Designing a minibinder against TnpV

How can a small protein grip a surface that is both greasy and positively charged? This site on the TnpV protein from Eubacteriales sets methionine, tryptophan and valine among lysines, arginines and polar amides. Covering nonpolar groups is generally favorable, but taking water away from a charge carries a cost, and a binder has to balance the two.

The target sequence is: MKLTYTNVNGYLIPNLTYKSGEQMEQLGKYGFLRRDYLKNHRNSTYQVMLLQDTIGEHLLEVDKAAREREEVILEQLEEKEPLPDKEKDQMAWVRAANQHRAIAEEIILKELIYA

The starting design, a minibinder of 75 residues, is: GEEERVAFVRAFAEEKGISEEHTQAMVELAKGNVYNNEETLQAVLKAVREEPILRELLEILANRYGFFEVLEALN

This is the structural model for those sequences.
Amino acid sequence: MKLTYTNVNGYLIPNLTYKSGEQMEQLGKYGFLRRDYLKNHRNSTYQVMLLQDTIGEHLLEVDKAAREREEVILEQLEEKEPLPDKEKDQMAWVRAANQHRAIAEEIILKELIYA
Amino acid sequence: GEEERVAFVRAFAEEKGISEEHTQAMVELAKGNVYNNEETLQAVLKAVREEPILRELLEILANRYGFFEVLEALN
């Protein structure tokens, strides 16, 4: 089977079947991070999923779980360290929100993406 | 990486006919320079307000690369 690729939001996505191709177009950042991890560090597993046409389903599942986990982590961080008033200091708010998302990302990468 | 994000922004901007001023603002966003430079953040917000199609670009970047806090700053 010959693989072709489509550029989706700056990433090359293999054109497997209609189902997997459509599923991969729905991925957010964690879905693509999981794909990159499998491709680079679990390549045998990645290739089997390509051949079995299960990669799209797996990446969507991980992407959804990661986003749900991120929401919980961000809520916990805001409770512990409330964000500053966005209307009084927009830059301070953006910096603090970005710091919270960086913390959440590190946790999610370890728990769900690099697992 | 950064190069891929910048290339995507420039391709989007060229396709949609975005001014060079607004394109450069979105390029600086793609480089992550909004977090250390208020002028850069304000240029991005101004560009999105002046060219509504850039909200679509910002939403793509946020979903794909994690710039959600910039998108939320518009609200």
């Amino acid at each position: 089977m010959k693989l072709t690729y489509t550029n989706v939001n700056g990433y090359l996505i293999p054109n497997l079947t209609y189902k997997s191709g459509e599923q991969m177009e729905q991925l957010g950042k964690y879905g693509f991070l999981r794909r990159d991890y499998l491709k680079n560090h679990r390549n045998s597993t990645y290739q089997v999923m390509l051949l079995q046409d299960t990669i799209g389903e797996h990446l969507l599942e991980v992407d959804k779980a990661a986003r749900e986990r991120e929401e919980v982590i961000l809520e916990q961080l805001e409770e512990k360290e409330p964000l500053p008033d966005k209307e009084k200091d927009q830059m301070a708010w953006v910096r603090a929100a970005n710091q919270h998302r960086a913390i959440a990302e590190e946790i999610i990468l370890k728990e769900l993406i690099y697992a | 990486g950064e190069e891929e994000r910048v290339a995507f922004v420039r391709a989007f901007a060229e396709e949609k006919g975005i001014s060079e001023e607004h394109t450069q603002a979105m390029v600086e966003l793609a480089k992550g320079n909004v977090y250390n430079n208020e002028e850069t953040l304000q240029a991005v917000l101004k560009a999105v307000r002046e060219e509504p199609i850039l909200r679509e670009l910002l939403e793509i970047l946020a979903n794909r690369y994690g710039f959600f806090e910039v998108l939320e700053a518009l609200n």

All structures and outcomes here are computed with a structural model, so they are plausible predictions that no measurement has checked. Each round makes one or more replacements in the parent, the best binder so far.

1. Problem: What does Y35A, in a loop of the binder, do? Solution: Computed binding goes down, and the parent stays. The tyrosine rests against target V94 and N98 and has a backbone hydrogen bond with target R95. With alanine, the binder can no longer be placed reliably on the target. The ring probably supplies an anchoring surface that a methyl group cannot.

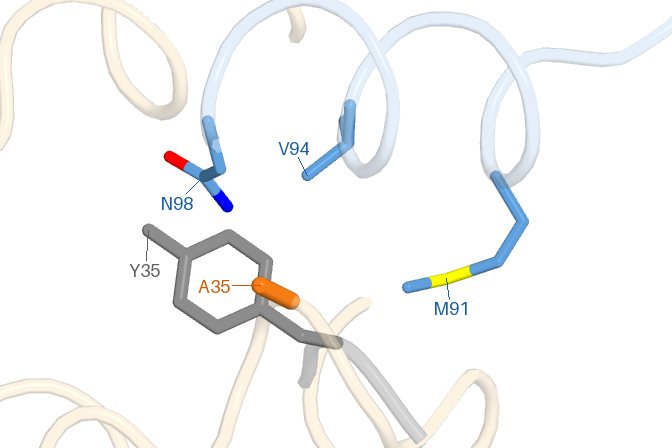
Y35A is shown with target M91, V94 and N98, with the old side chain in gray, the new one in orange and target residues in blue. Only one of the repeated predictions is pictured each time, with dashes for its possible hydrogen bonds; a bond that most other predictions lack is treated as absent in the text.

2. Problem: How does the binder respond when N36Q lengthens the next loop residue by one carbon? Solution: Computed binding holds about level, so the replacement is not kept. Asparagine only grazes target M91 and R95, while the glutamine variant has a backbone hydrogen bond with R95. An extra hydrogen bond need not be a net gain, since both partners could otherwise bond to water.

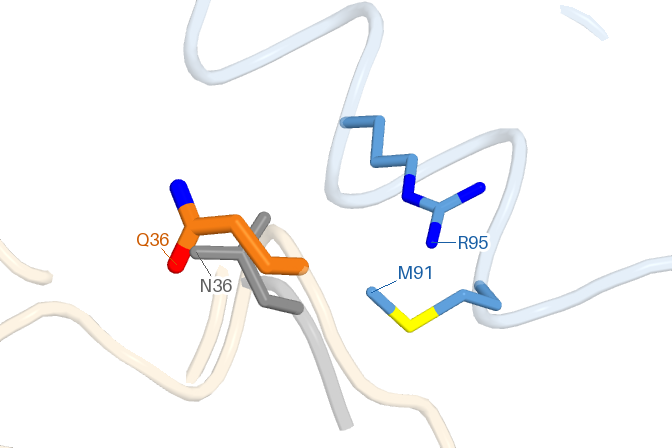
N36Q appears beside target M91 and R95.

3. Problem: What follows from pairing F8Q in helix 1 with E72G in helix 5? Solution: There is little change in computed binding, and the parent stands. Binder position 8 loses its contact with target N9. Glycine gives up the glutamate's backbone hydrogen bond with target K86, its packing against W93 and its salt bridge to R101, and binder E69 also leaves W93. The contacts do not explain why these losses cost so little.

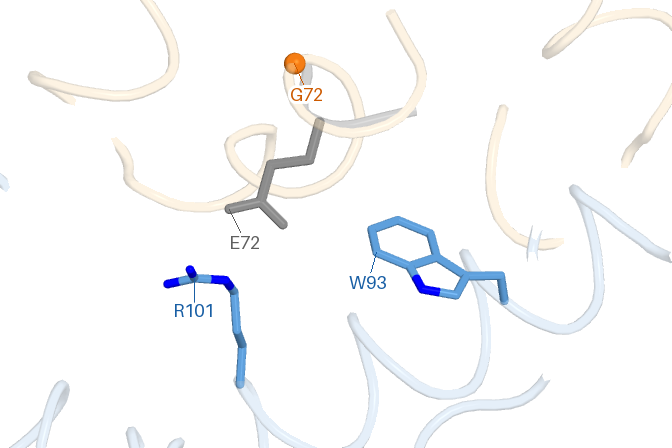
E72G is drawn with target W93 and R101.

4. Problem: F68Y adds a hydroxyl to a ring in helix 5. What is the effect? Solution: Computed binding is about the same, and the parent is unchanged. Either ring lies against target R101, so the hydroxyl appears to find nothing useful to do.

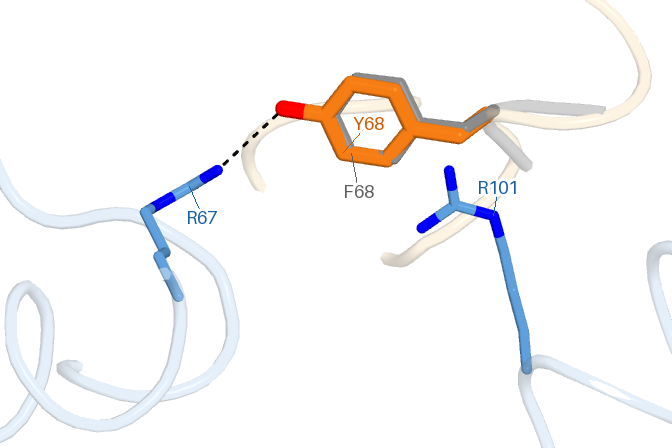
F68Y is shown near target R67 and R101.

5. Problem: What if F68Q puts an amide at that position instead? Solution: Computed binding goes up, and this variant becomes the parent. Glutamine still lies against target R101, and neighboring binder E69 gains a contact with target A97. A flexible polar side chain may suit these charged surroundings better than either aromatic ring, or may let the helix settle closer.

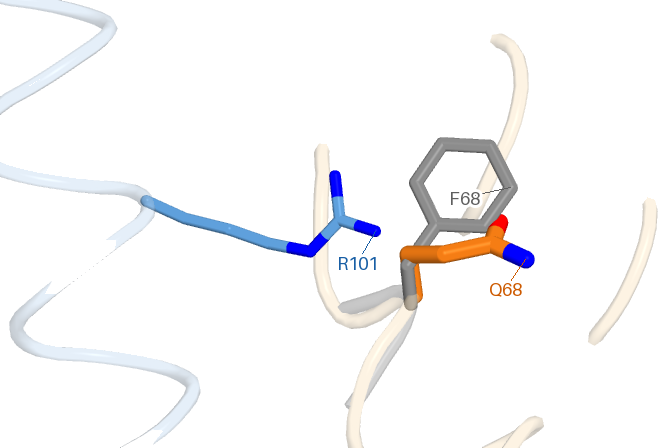
F68Q is seen beside target R101.

6. Problem: Near the end of helix 5, how does the larger side chain of A73L fare? Solution: Up goes computed binding, and the leucine is carried forward. Alanine offers a backbone hydrogen bond with target Q90, whereas leucine nestles among target K86, Q90, W93 and V94. Covering this largely nonpolar patch probably outweighs two losses: the contact of binder L41 with target V94, and the backbone hydrogen bond of binder E72 with target K86.

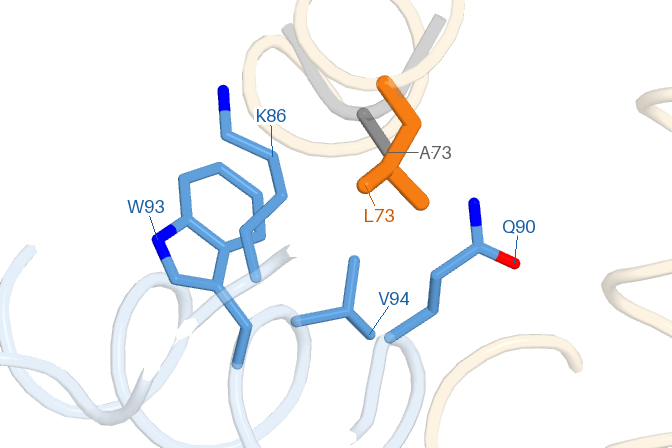
A73L is shown among target K86, Q90, W93 and V94.

7. Problem: Back in the loop, what comes of Y35K? Solution: Computed binding goes down sharply, so tyrosine stays. Lysine reaches target N98 but loses the packing on V94 and the backbone hydrogen bond with R95. Binder E69 meanwhile gains a hydrogen bond to target N98 and loses contact with A97. Taken with the alanine result, this suggests that the broad ring matters, and a positive charge near target R95 may add a penalty.

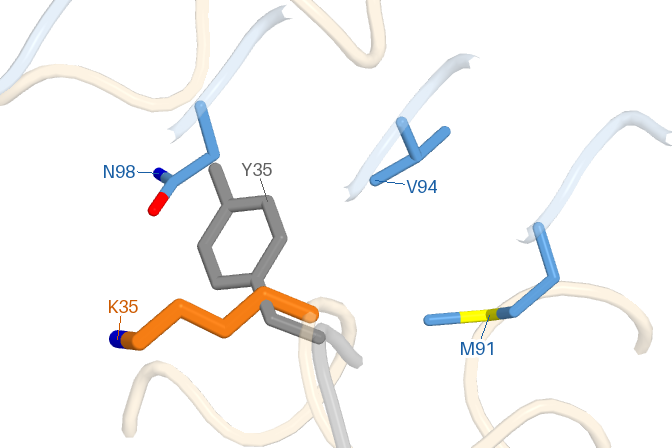
Y35K appears with target M91, V94 and N98.

8. Problem: In helix 3, L45F trades a branched side chain for a ring. What happens? Solution: Computed binding hardly moves, and the parent is retained. Both residues merely brush target Q90, so the added bulk seems to cover no useful surface.

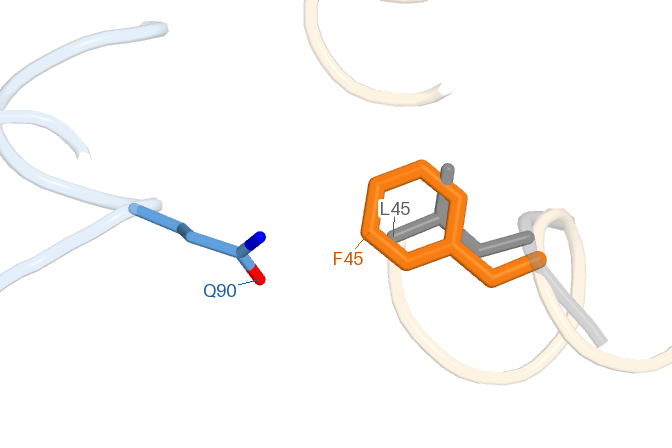
L45F is drawn beside target Q90.

9. Problem: What is the result of combining N36Q in the loop with E69P in helix 5? Solution: The pair sends computed binding up, and both enter the parent. Binder Q36 only skims target M91, where asparagine skims both M91 and R95. Binder E69 contacts target W93, V94, A97 and N98 and forms a salt bridge with R101, while proline sits against A97, N98 and R101. Because N36Q alone is neutral in an earlier parent, proline is the likelier contributor, though it is never tried alone. Its rigid ring may steady the early part of the helix enough to offset the lost salt bridge.

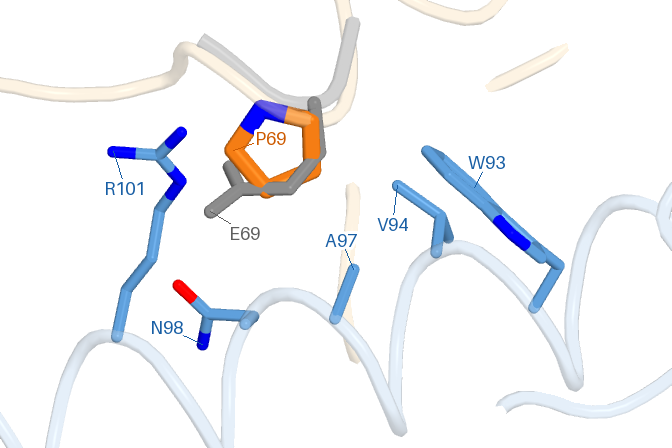
E69P is shown with target W93, V94, A97, N98 and R101.

10. Problem: L41V removes a carbon in helix 3, and V70I adds one in helix 5. Where does that leave the design? Solution: Computed binding goes far down, and neither is kept. Binder position 41 still contacts target M91, and position 70 still lightly touches target V94, so the contacts offer no explanation. The altered shapes may disturb packing within the binder, but neither replacement can be singled out.

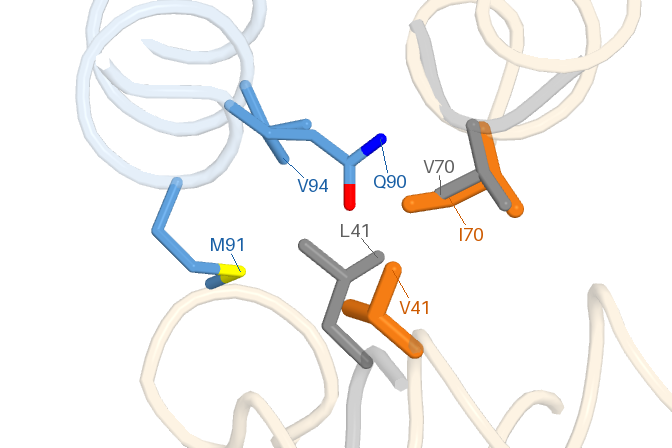
L41V and V70I appear with target Q90, M91 and V94.

11. Problem: What do V27I in helix 2, I60K in helix 4 and L74A in helix 5 do together? Solution: Computed binding goes up, and all three pass into the parent. None of these positions has a lasting contact with the target in the parent or the variant, and binder P69 even loses its contact with target N98. An effect on the binder's own fold or surface is possible, but the contacts reveal neither the cause nor the replacement responsible.

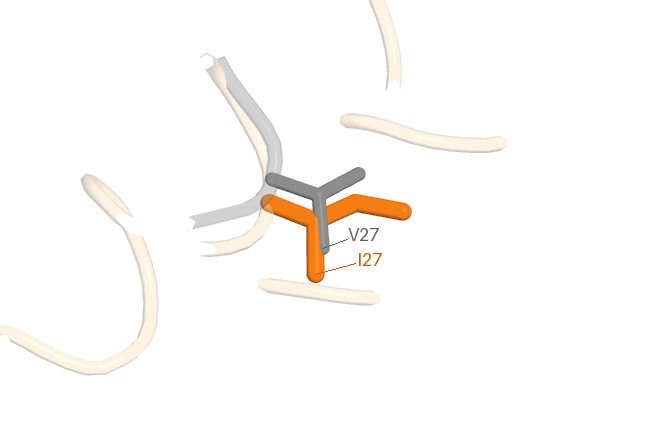
V27I is shown with no target residue near enough to draw.

12. Problem: How does R64K, which exchanges one positive side chain for another in helix 4, turn out? Solution: It brings computed binding down, so arginine remains. The arginine leans on target F32, despite lying near the like charge of target R35. Lysine loses that packing and only grazes target K29. Arginine's flat guanidinium group may suit the aromatic neighbor better than lysine's amine does.

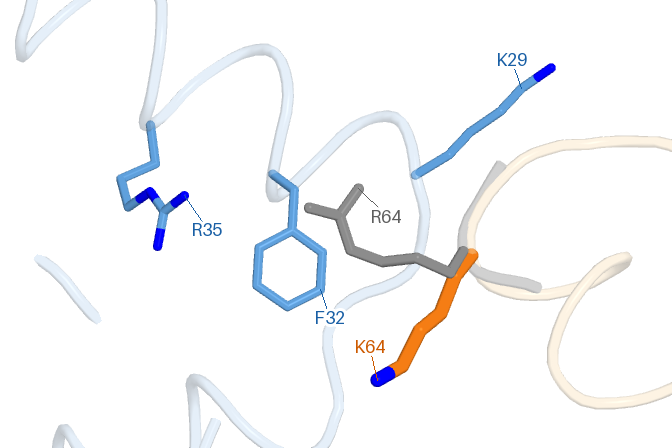
R64K is drawn with target K29, F32 and R35.

13. Problem: Take Y65I in helix 4, G66D in the following loop and L73I in helix 5. What is their joint effect? Solution: Computed binding goes down steeply, and the set is discarded. Binder position 65 stays at the fringe of target K29, position 66 shifts its faint contact from target K29 to N98, and I73 meets the same target residues as leucine. Binder R64 is no longer close to target R35. None of this accounts for the drop. The loop may need glycine's flexibility, or the helices may accommodate isoleucine poorly, but this round cannot separate those ideas.

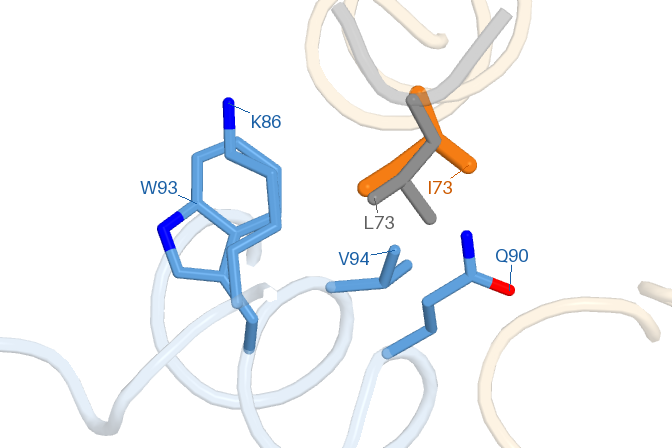
L73I is seen among target K86, Q90, W93 and V94.

14. Problem: What happens when the loop replacements V34F and N37D accompany Q68M in helix 5? Solution: Computed binding again goes a long way down, leaving the parent in place. Both loop positions still just touch target M91, with the phenylalanine also brushing V94, and methionine lies against target R101 as glutamine does. Such similar contacts leave the cause open. A crowded loop and lost polarity at binder position 68 are both candidates.

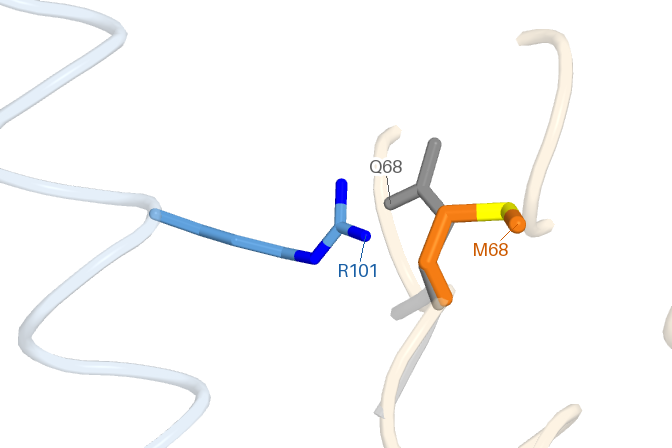
Q68M appears beside target R101.

15. Problem: What does trimming a helix 4 side chain with R64A do? Solution: Computed binding goes down, and the parent keeps arginine. Alanine still touches target F32 and removes the like-charge pairing with target R35, so the contacts alone would not predict a loss. Since lysine also falls short, arginine's particular size and shape probably matter more than simply carrying a charge or reaching F32.

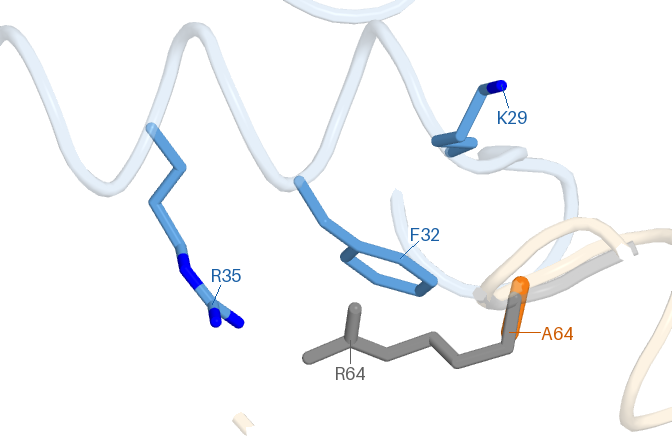
R64A is shown with target K29, F32 and R35.

16. Problem: L41E places an acid in helix 3. How does the design respond? Solution: Computed binding goes down by a wide margin, and leucine stays. Leucine rests on target M91, while the glutamate variant has no dependable bound arrangement. A charge is probably costly in this nonpolar spot, whether at the interface or within the binder's fold.

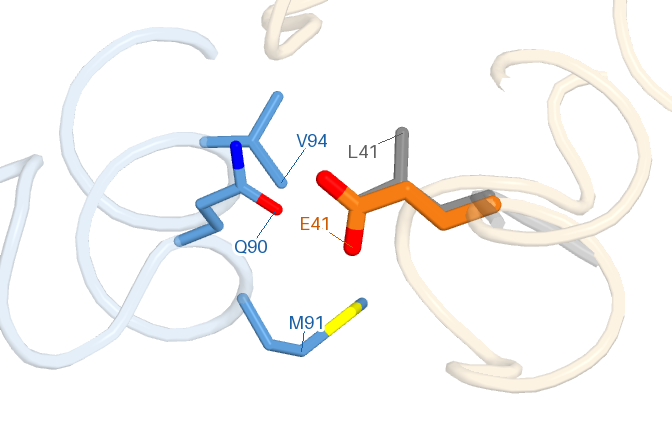
L41E is overlaid on the parent's pose, with target Q90, M91 and V94.

17. Problem: One turn earlier in helix 3, what comes of reversing a charge with E38K? Solution: Computed binding is essentially unchanged, so the replacement is left behind. Glutamate lies against target M91, which lysine scarcely reaches, and binder R64 is no longer near target R35. Position 38 seems to tolerate either charge.

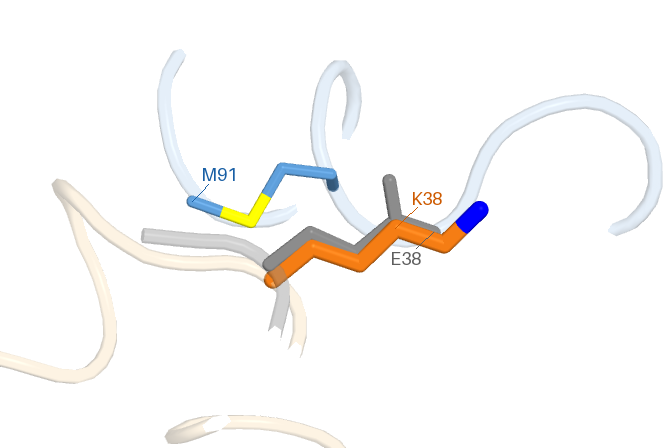
E38K is drawn beside target M91.

18. Problem: What happens when Q68E turns an amide in helix 5 into an acid? Solution: Computed binding goes up, and the glutamate is kept. It preserves the packing against target R101 and adds salt bridges to target K29, R67 and R101. Binder A62 and N63 also gain backbone hydrogen bonds with R67. Glutamine and glutamate are nearly the same size, so charge is the likely cause, with attraction to this basic cluster apparently outweighing repulsion from nearby target E70.

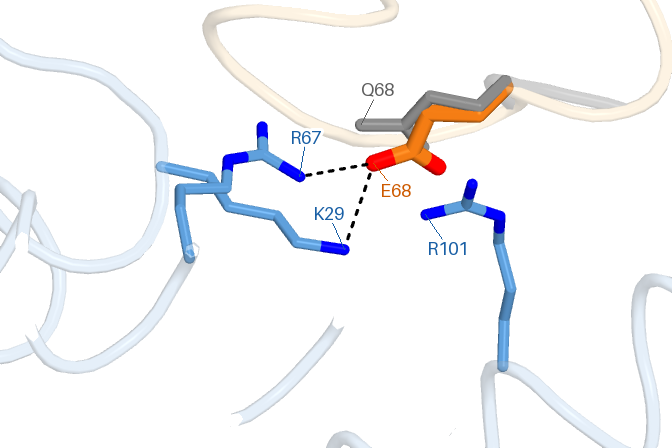
Q68E is shown with target K29, R67 and R101.

The best design overall comes from round 18, and its sequence is: GEEERVAFVRAFAEEKGISEEHTQAMIELAKGNVYQNEETLQAVLKAVREEPILRELLEKLANRYGFEPVLELAN

It differs from the start by V27I, N36Q, I60K, F68E, E69P, A73L and L74A. Its computed binding is far above that of the starting design, and its interface is predicted with confidence.

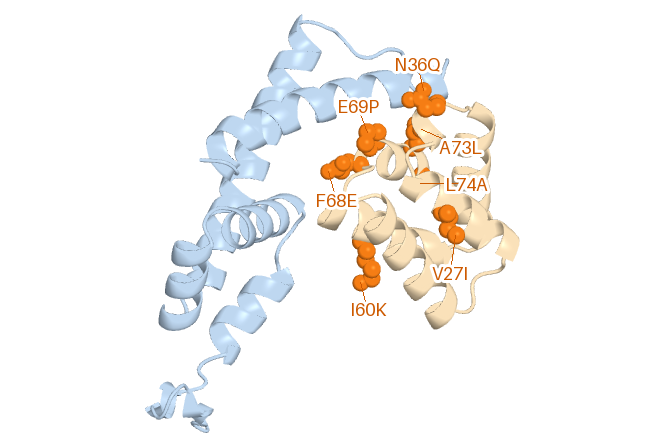
The whole final complex shows the target in pale blue and the binder in pale orange, with side chains that differ from the start as orange spheres.

What, then, does this target want from a binder? The predictions favor nonpolar side chains along the target helix that bears M91, W93 and V94. That means tyrosine at binder position 35 against target V94 and N98, leucine at 41 against M91, and leucine at 73 among K86, Q90, W93 and V94. Beside this patch, they favor glutamate at binder position 68, facing target K29, R67 and R101, and arginine at 64 against target F32. Proline at binder position 69 fits against target W93, A97 and R101, although its benefit is inferred from a paired replacement.

Polar contacts complete the modelled interface: binder Q42 with target Q90, binder N63 with the target backbone at L27 and K29, and binder E72 with target K86. Binder positions 36, 38 and 45 appear tolerant of the replacements tried, as does 72 when changed together with 8.

The predictions argue against trading the ring at binder position 35 for a small or positive side chain, putting an acid at 41, or replacing the arginine at 64 with lysine or alanine. They also favor caution in reshaping several loop and helix residues at once, since computed binding can fall sharply while the contacts look much the same.